The starting design is an antibody Fv that sits against the strands of an S24 family peptidase from Neptunomonas.

Target sequence: MLNIIKVTGLSMSPVVSCGDFVIVRRTTRPKLGSIVVAIHPKYGQIIKRVVSLNDKEEFQLSGTNTNSISTQEMGWFPREACIGKVVLTIKKST

Starting design: VH: QITLKESGPTLVKPTQTLTLTCTVSGFSDPDPLINWIRQPPGKALEWLGVIDMYDFKAYNAAFMSRLTITKDNSKNQVVLTMNNMDPVDTATYYCARFSVLDITFVIEYWGQGTLVTVSS VL: DIQMTQSPSSLSASVGDRVTITCKASQDIDSALAWYQQKPGKAPKLLIYDASSRHTGVPDRFSGSGYGTDFTFTISSLQPEDIATYFCQQSKQTPPTFGQGTKLEIK

Computed backbone of the complex, before any changes:
Amino acid sequence: MLNIIKVTGLSMSPVVSCGDFVIVRRTTRPKLGSIVVAIHPKYGQIIKRVVSLNDKEEFQLSGTNTNSISTQEMGWFPREACIGKVVLTIKKST
Amino acid sequence: QITLKESGPTLVKPTQTLTLTCTVSGFSDPDPLINWIRQPPGKALEWLGVIDMYDFKAYNAAFMSRLTITKDNSKNQVVLTMNNMDPVDTATYYCARFSVLDITFVIEYWGQGTLVTVSS
Amino acid sequence: DIQMTQSPSSLSASVGDRVTITCKASQDIDSALAWYQQKPGKAPKLLIYDASSRHTGVPDRFSGSGYGTDFTFTISSLQPEDIATYFCQQSKQTPPTFGQGTKLEIK
Repeated sequence: MLNIIKVTGLSMSPVVSCGDFVIVRRTTRPKLGSIVVAIHPKYGQIIKRVVSLNDKEEFQLSGTNTNSISTQEMGWFPREACIGKVVLTIKKST
Repeated sequence: QITLKESGPTLVKPTQTLTLTCTVSGFSDPDPLINWIRQPPGKALEWLGVIDMYDFKAYNAAFMSRLTITKDNSKNQVVLTMNNMDPVDTATYYCARFSVLDITFVIEYWGQGTLVTVSS
Repeated sequence: DIQMTQSPSSLSASVGDRVTITCKASQDIDSALAWYQQKPGKAPKLLIYDASSRHTGVPDRFSGSGYGTDFTFTISSLQPEDIATYFCQQSKQTPPTFGQGTKLEIK
């Protein structure tokens, strides 16, 4: 099942920018290295790369350089927080 | 079985508007993404745009000033309209269905294509 | 837009030969790359997706590899029916863009 989600915020800029859309494939199993959309209880919608998986099926997302929420600040996500895997970025026209 | 078939004129004069229809059948997927893609003779494929079953559309910026993609769900049809045709727009035009295989967006199902010649 | 540069433009090889085609993306596309086969007068056929995964029904002699910007498509033992043009396509972002193609002939 595919969802089209509008990007709000700068979590993956410039790769995925505010105002872009992403097509996501719903999955309950985020894979290491994939870009996912997840819901964080404090930060809301986050689009970032999966950098860690553990035995509890929890995952961590990348803290990118400078201006990004760090991996440590985001903490571990339960698998239910994963909305889906990004399969295409639809860049906004300028 | 999933099928896509392009139909419309094969000859268009410069400055005229091209209208092509894609008739789509065999889908059980409630949310197919239908693309228009063209291939000029001897050149690379060019993606034109995509439409879903609802309100979503996206266009290639190089064409968006003269390109419209619409759909008629009651007829299972997707329509390409391209204004102000020029001889450089001569190409085989395909409608094609986007599919997600693992982590990639790929074009798995293609129509047979229709050659559109733009000539005086 | 992400440009896809494919090499070589054409290739002539004998039945049984190993054939290698490369594709270079102008920016990082992770593994979001597909390979297509196109025979004259026909629509493209998907062979490889996600850089290295064979589509259903595609023979084992076809393979792909790569990550980031540099990608390789290989036919391990060329068969007569493999005469075609081969394209790469990035699927990281819109517009999805295609390589210019490699025309493969048997000699």

Numbering runs sequentially along each chain, with no antibody scheme applied. Every structure and every binding outcome here is computed rather than measured.

The heavy chain covers a hydrophobic patch that includes target Leu2, Ile4, Phe21, Ile23 and Leu88, while heavy Asp102 pairs with target Lys31 and Lys85. On the light chain, CDR-L3 makes backbone hydrogen bonds with target Thr89, and CDR-L1 reaches target Arg49. Each step changes the parent, meaning the best design so far, and is judged against it.

## Step 1: Light Thr94

Light Thr94 hydrogen-bonds to the backbone of target Thr89 and Lys91 and rests against Ile90. What happens with p.Thr94Tyr?

Predicted binding is far weaker, and threonine stays. The variant has no reliable placement, but a bulky ring probably cannot fit where a small hydroxyl side chain approaches the target's backbone.

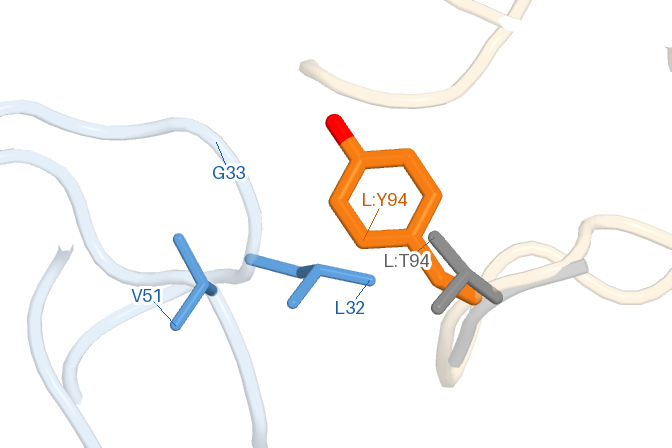
Light p.Thr94Tyr, with the old binder laid onto the new pose, shows the old side chain in gray, the new in orange, and target Leu32, Gly33 and Val51 in blue. Only one of the repeated predictions is pictured each time, with dashes for its possible hydrogen bonds; the text counts only contacts that most of the models share.

## Step 2: Light Asp30

Light Asp30 forms a salt bridge with target Arg49. How does the neutral amide of p.Asp30Gln fare?

It weakens predicted binding and is dropped. The new contacts are uncertain, though losing the charge that pairs with arginine is the likely cost.

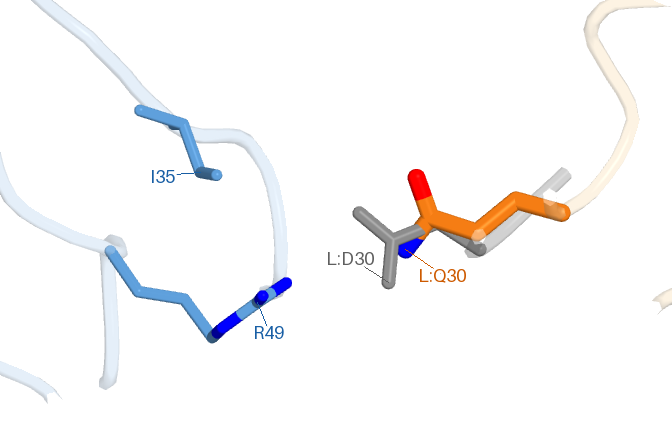
Light p.Asp30Gln is shown with target Ile35 and Arg49.

## Step 3: Light Lys92

Light Lys92 shares a backbone hydrogen bond with target Thr89, and its positive charge lies near target Arg49. What follows when p.Lys92Asn removes that charge?

The result is much weaker predicted binding, so the parent stands. No dependable pose emerges. Asparagine's backbone preferences may disturb the loop, outweighing any relief from repulsion.

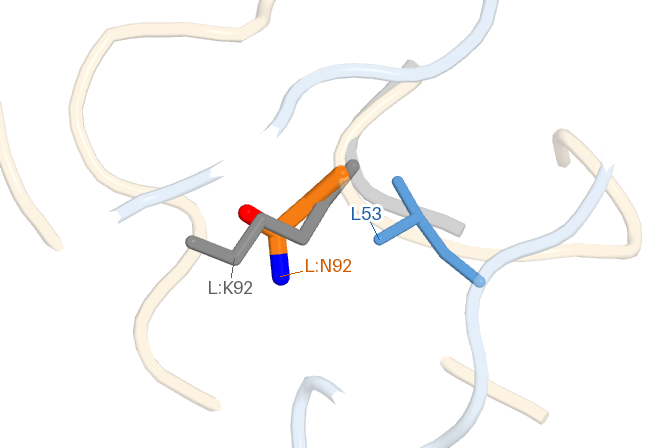
Light p.Lys92Asn appears with target Leu53, the old binder laid onto the new pose.

## Step 4: Light Gln93

Light Gln93 lies against target Thr89 and Lys91. What does the shorter, branched side chain of p.Gln93Thr do?

Predicted binding is weaker, and glutamine is retained. The resulting geometry is unclear, but threonine may lack the reach to cover those neighbours.

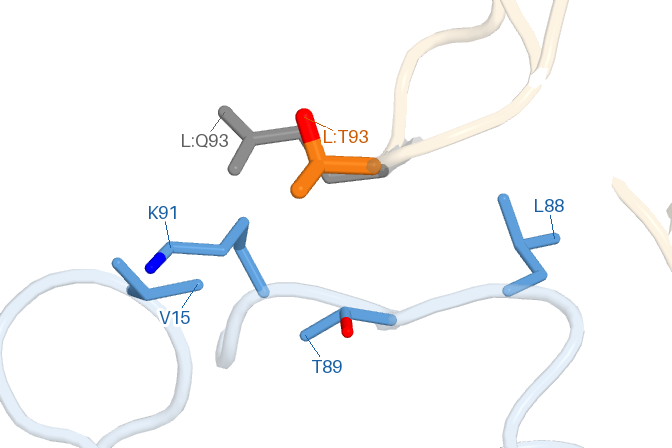
Light p.Gln93Thr is shown with target Val15, Leu88, Thr89 and Lys91.

## Step 5: Heavy Ile103

Heavy Ile103 leans on target Lys85. What comes of trading hydrocarbon for acid with p.Ile103Asp?

Predicted binding is stronger, and this variant becomes the parent. Heavy Asp103 contacts target Arg25 and Lys85 and forms salt bridges with both, while heavy Val100 loses touch with Arg25. A carboxylate plausibly suits this basic edge better than isoleucine does.

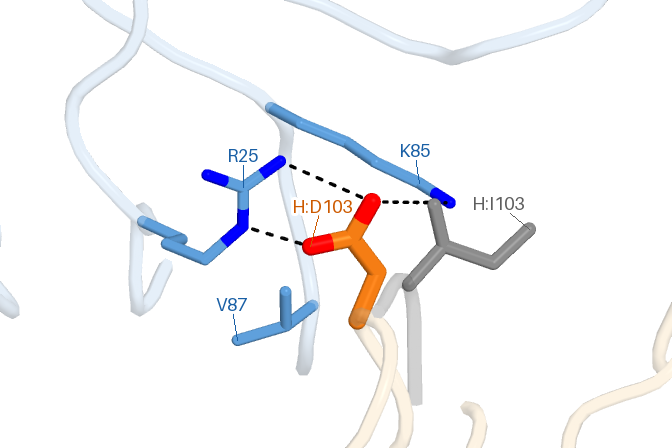
Heavy p.Ile103Asp is shown with target Arg25, Lys85 and Val87.

## Step 6: Light Lys92

Light Lys92 still sits near target Arg49, its backbone bonded to target Thr89. How does p.Lys92Thr compare?

Predicted binding is about the same, so lysine stays. Threonine keeps the backbone bond and removes the pairing of like charges. This suggests that the charge is neither essential nor a major burden.

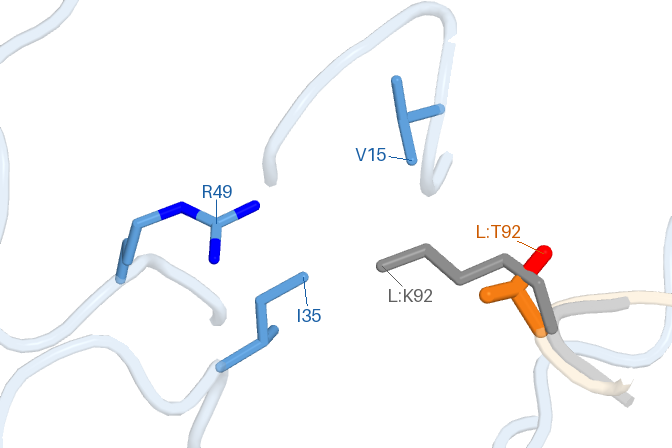
Light p.Lys92Thr appears with target Val15, Ile35 and Arg49.

## Step 7: Heavy Asp103

Heavy Asp103 bridges to target Arg25 and Lys85. What if p.Asp103Arg reverses its charge?

Binding is predicted to be far weaker, and aspartate remains. The complex cannot be placed with confidence, but repulsion from the target's basic side chains is a reasonable inference.

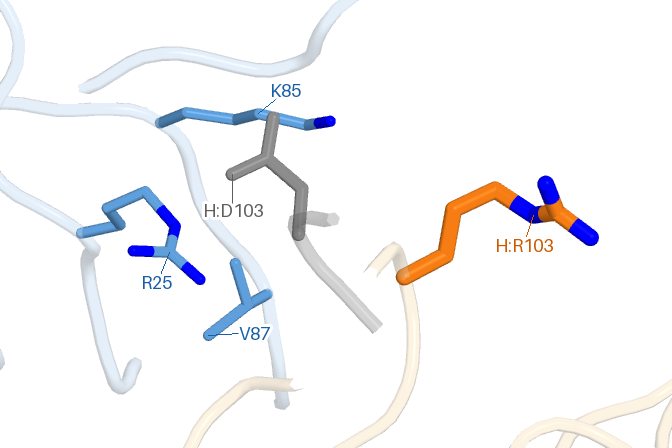
Heavy p.Asp103Arg is shown with target Arg25, Lys85 and Val87.

## Step 8: Heavy Phe56

Heavy Phe56, in CDR-H2, nestles against target Ile4, Phe21 and Ile90. How does another hydrophobic residue, through p.Phe56Ile, perform?

Predicted binding becomes much weaker, and the change is discarded. Although the pose is unresolved, the broad ring probably spans a surface that isoleucine cannot cover.

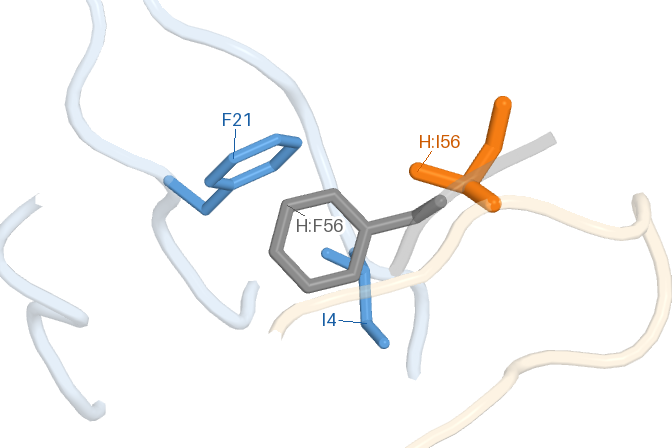
Heavy p.Phe56Ile appears with target Ile4 and Phe21, the old binder laid onto the new pose.

## Step 9: Light Lys92

Light Lys92 retains its backbone bond to target Thr89 and its closeness to Arg49. What does the imidazole of p.Lys92His bring?

It brings far weaker predicted binding, leaving the parent in place. There is no trustworthy pose to explain why. Since threonine is tolerated while asparagine and histidine are not, compatibility with an extended backbone may matter more than charge.

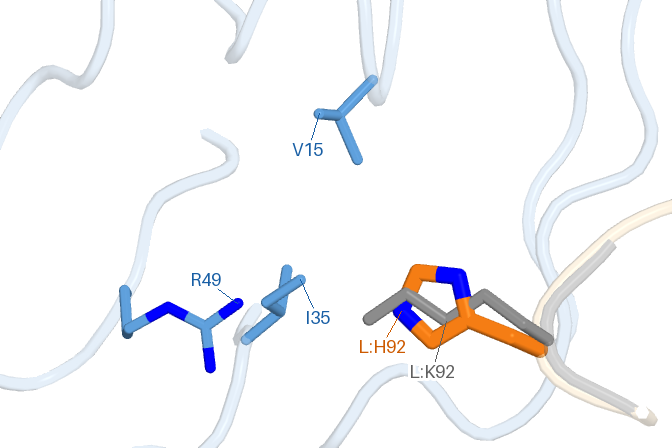
Light p.Lys92His is shown with target Val15, Ile35 and Arg49.

## Step 10: Heavy Asp52

Heavy Asp52, in CDR-H2, only grazes target Ile4. What is the effect of p.Asp52Leu?

Stronger predicted binding makes this the new parent. Leucine itself just brushes target Ile23 and Ile90. Around it, heavy Met53 gains contact with target Leu2 and Ile4, and heavy Phe105 with Leu2, while heavy Val100 loses target Val87. Removing a charge beside the hydrophobic patch probably lets the neighbours settle onto it.

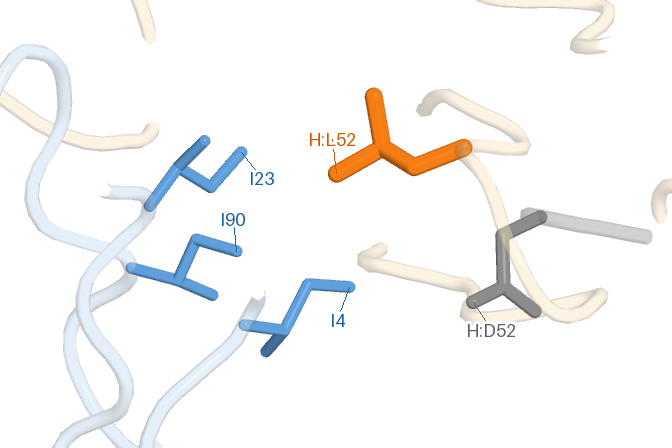
Heavy p.Asp52Leu is shown with target Ile4, Ile23 and Ile90.

## Step 11: Heavy Thr104

Heavy Thr104 makes no lasting contact with the target. What happens when p.Thr104Val swaps its hydroxyl for a methyl group?

Predicted binding is essentially unchanged, and threonine is kept. Valine also finds no consistent partner, although heavy Asp103 gains a backbone hydrogen bond to target Lys85. The side chain at this position seems to contribute little directly.

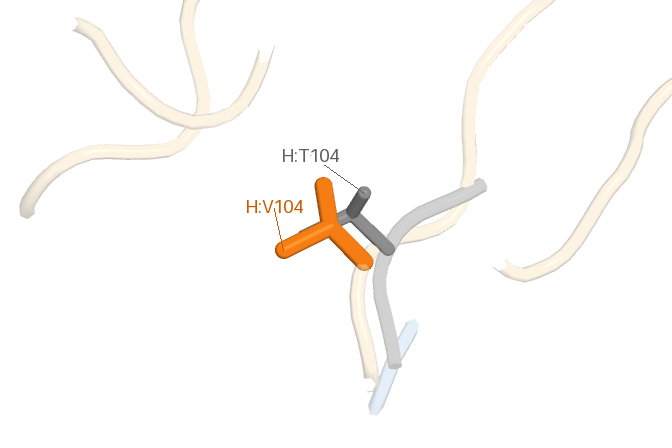
Heavy p.Thr104Val is shown with no target residue near enough to draw.

## Step 12: Heavy Val100

In the current parent, heavy Val100 touches target Leu2 and Arg25. Where does the much larger ring of p.Val100Trp lead?

Predicted binding holds roughly level, so valine stays. Tryptophan keeps those contacts and adds target Val87, but heavy Asp103 stops resting against target Lys85. The gain and loss may offset each other.

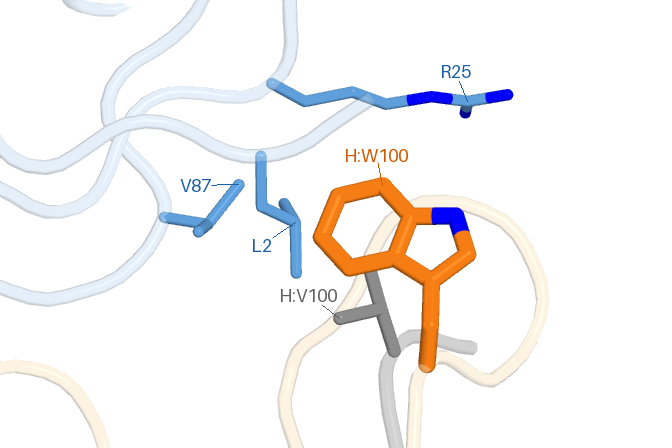
Heavy p.Val100Trp appears with target Leu2, Arg25 and Val87.

## Step 13: Heavy Asp103

Heavy Asp103 now forms a salt bridge with target Arg25 and lies against Lys85. How does p.Asp103Tyr fare?

The variant's predicted binding is similar, and aspartate carries forward. Tyrosine lies along target Arg25, Thr27 and Lys85, with a backbone hydrogen bond to Lys85. Broader contact apparently makes up for the missing salt bridge.

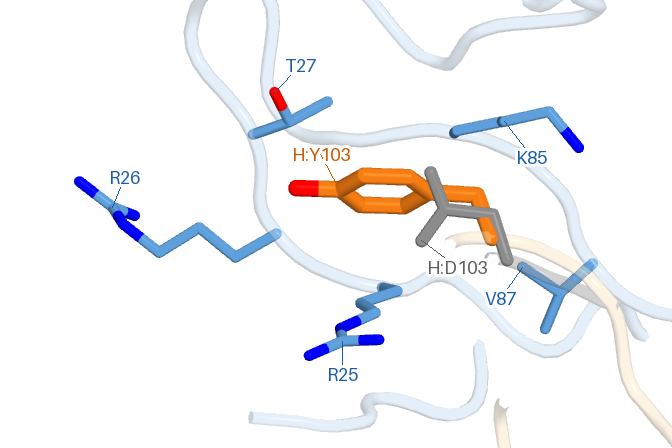
Heavy p.Asp103Tyr is shown with target Arg25, Arg26, Thr27, Lys85 and Val87.

## Step 14: Heavy Phe105

Heavy Phe105 sits among target Leu2, Ile23, Val87 and Leu88. What results from p.Phe105Arg?

Predicted binding is far weaker, and the parent is retained. The new arrangement is uncertain, but burying a charge among these hydrocarbon side chains is probably costly.

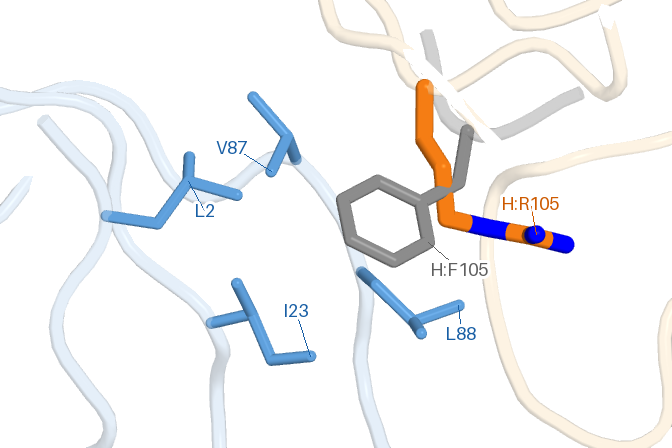
Heavy p.Phe105Arg is shown with target Leu2, Ile23, Val87 and Leu88.

## Step 15: Heavy Phe105

Heavy Phe105 again starts against target Leu2, Ile23, Val87 and Leu88. What results from p.Phe105Leu?

Predicted binding is stronger, and the change is kept. Leucine touches only target Val87 and Leu88. However, heavy Leu52 now meets target Ile4, and heavy Asp103 gains a salt bridge to target Lys31 and a backbone hydrogen bond to Lys85. A smaller residue that remains hydrophobic may let both loops seat more closely.

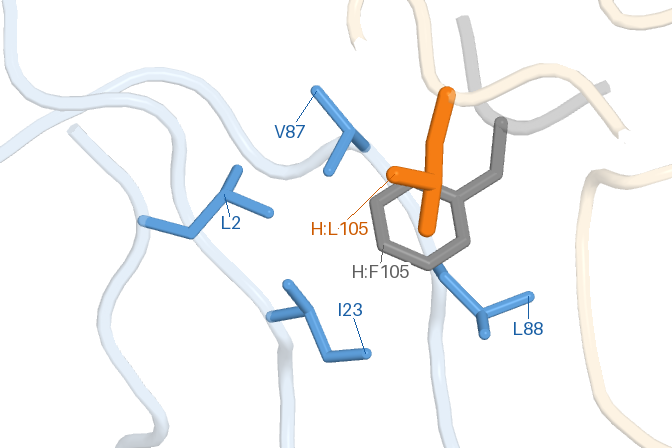
Heavy p.Phe105Leu is shown with target Leu2, Ile23, Val87 and Leu88.

## What the target asks of a binder

The best design overall carries heavy p.Asp52Leu/p.Ile103Asp/p.Phe105Leu with the light chain unchanged. Its predicted binding is far stronger than that of the start, and its interface is modelled with confidence.

Final design: VH: QITLKESGPTLVKPTQTLTLTCTVSGFSDPDPLINWIRQPPGKALEWLGVILMYDFKAYNAAFMSRLTITKDNSKNQVVLTMNNMDPVDTATYYCARFSVLDDTLVIEYWGQGTLVTVSS VL: DIQMTQSPSSLSASVGDRVTITCKASQDIDSALAWYQQKPGKAPKLLIYDASSRHTGVPDRFSGSGYGTDFTFTISSLQPEDIATYFCQQSKQTPPTFGQGTKLEIK

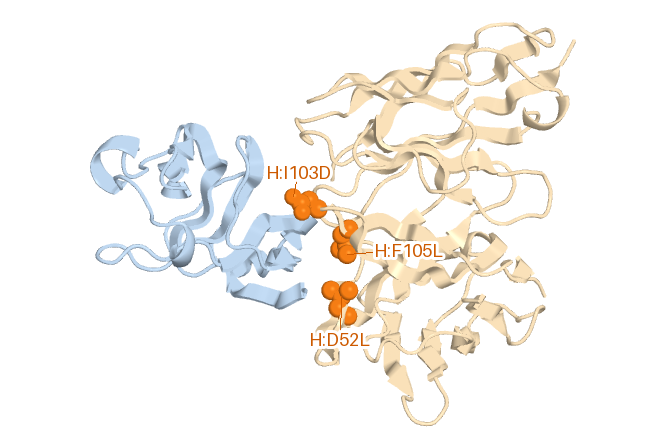
The whole final complex shows the target in pale blue and the binder in pale orange, with side chains that differ from the start as orange spheres.

Over the target's hydrophobic strands, the predictions favor nonpolar side chains of the appropriate shape: an aromatic ring at heavy 56 and leucines at heavy 52 and 105, with heavy Met53 alongside. At the basic edge formed by target Arg25, Lys31 and Lys85, they favor aspartate at heavy 103, with tyrosine about as good. Extra bulk at heavy 100 or a nonpolar swap at heavy 104 offers no clear gain.

On the light chain, they favor Asp30 facing target Arg49 and a CDR-L3 that keeps its backbone bonds to target Thr89, with lysine or threonine at 92, glutamine at 93 and the small threonine at 94.

The predictions argue against charge at heavy 52 or 105, a positive residue at heavy 103, and loss of the ring at heavy 56. They also disfavor neutralizing light 30, placing asparagine or histidine at light 92, shortening light 93 to threonine, or putting a bulky ring at light 94.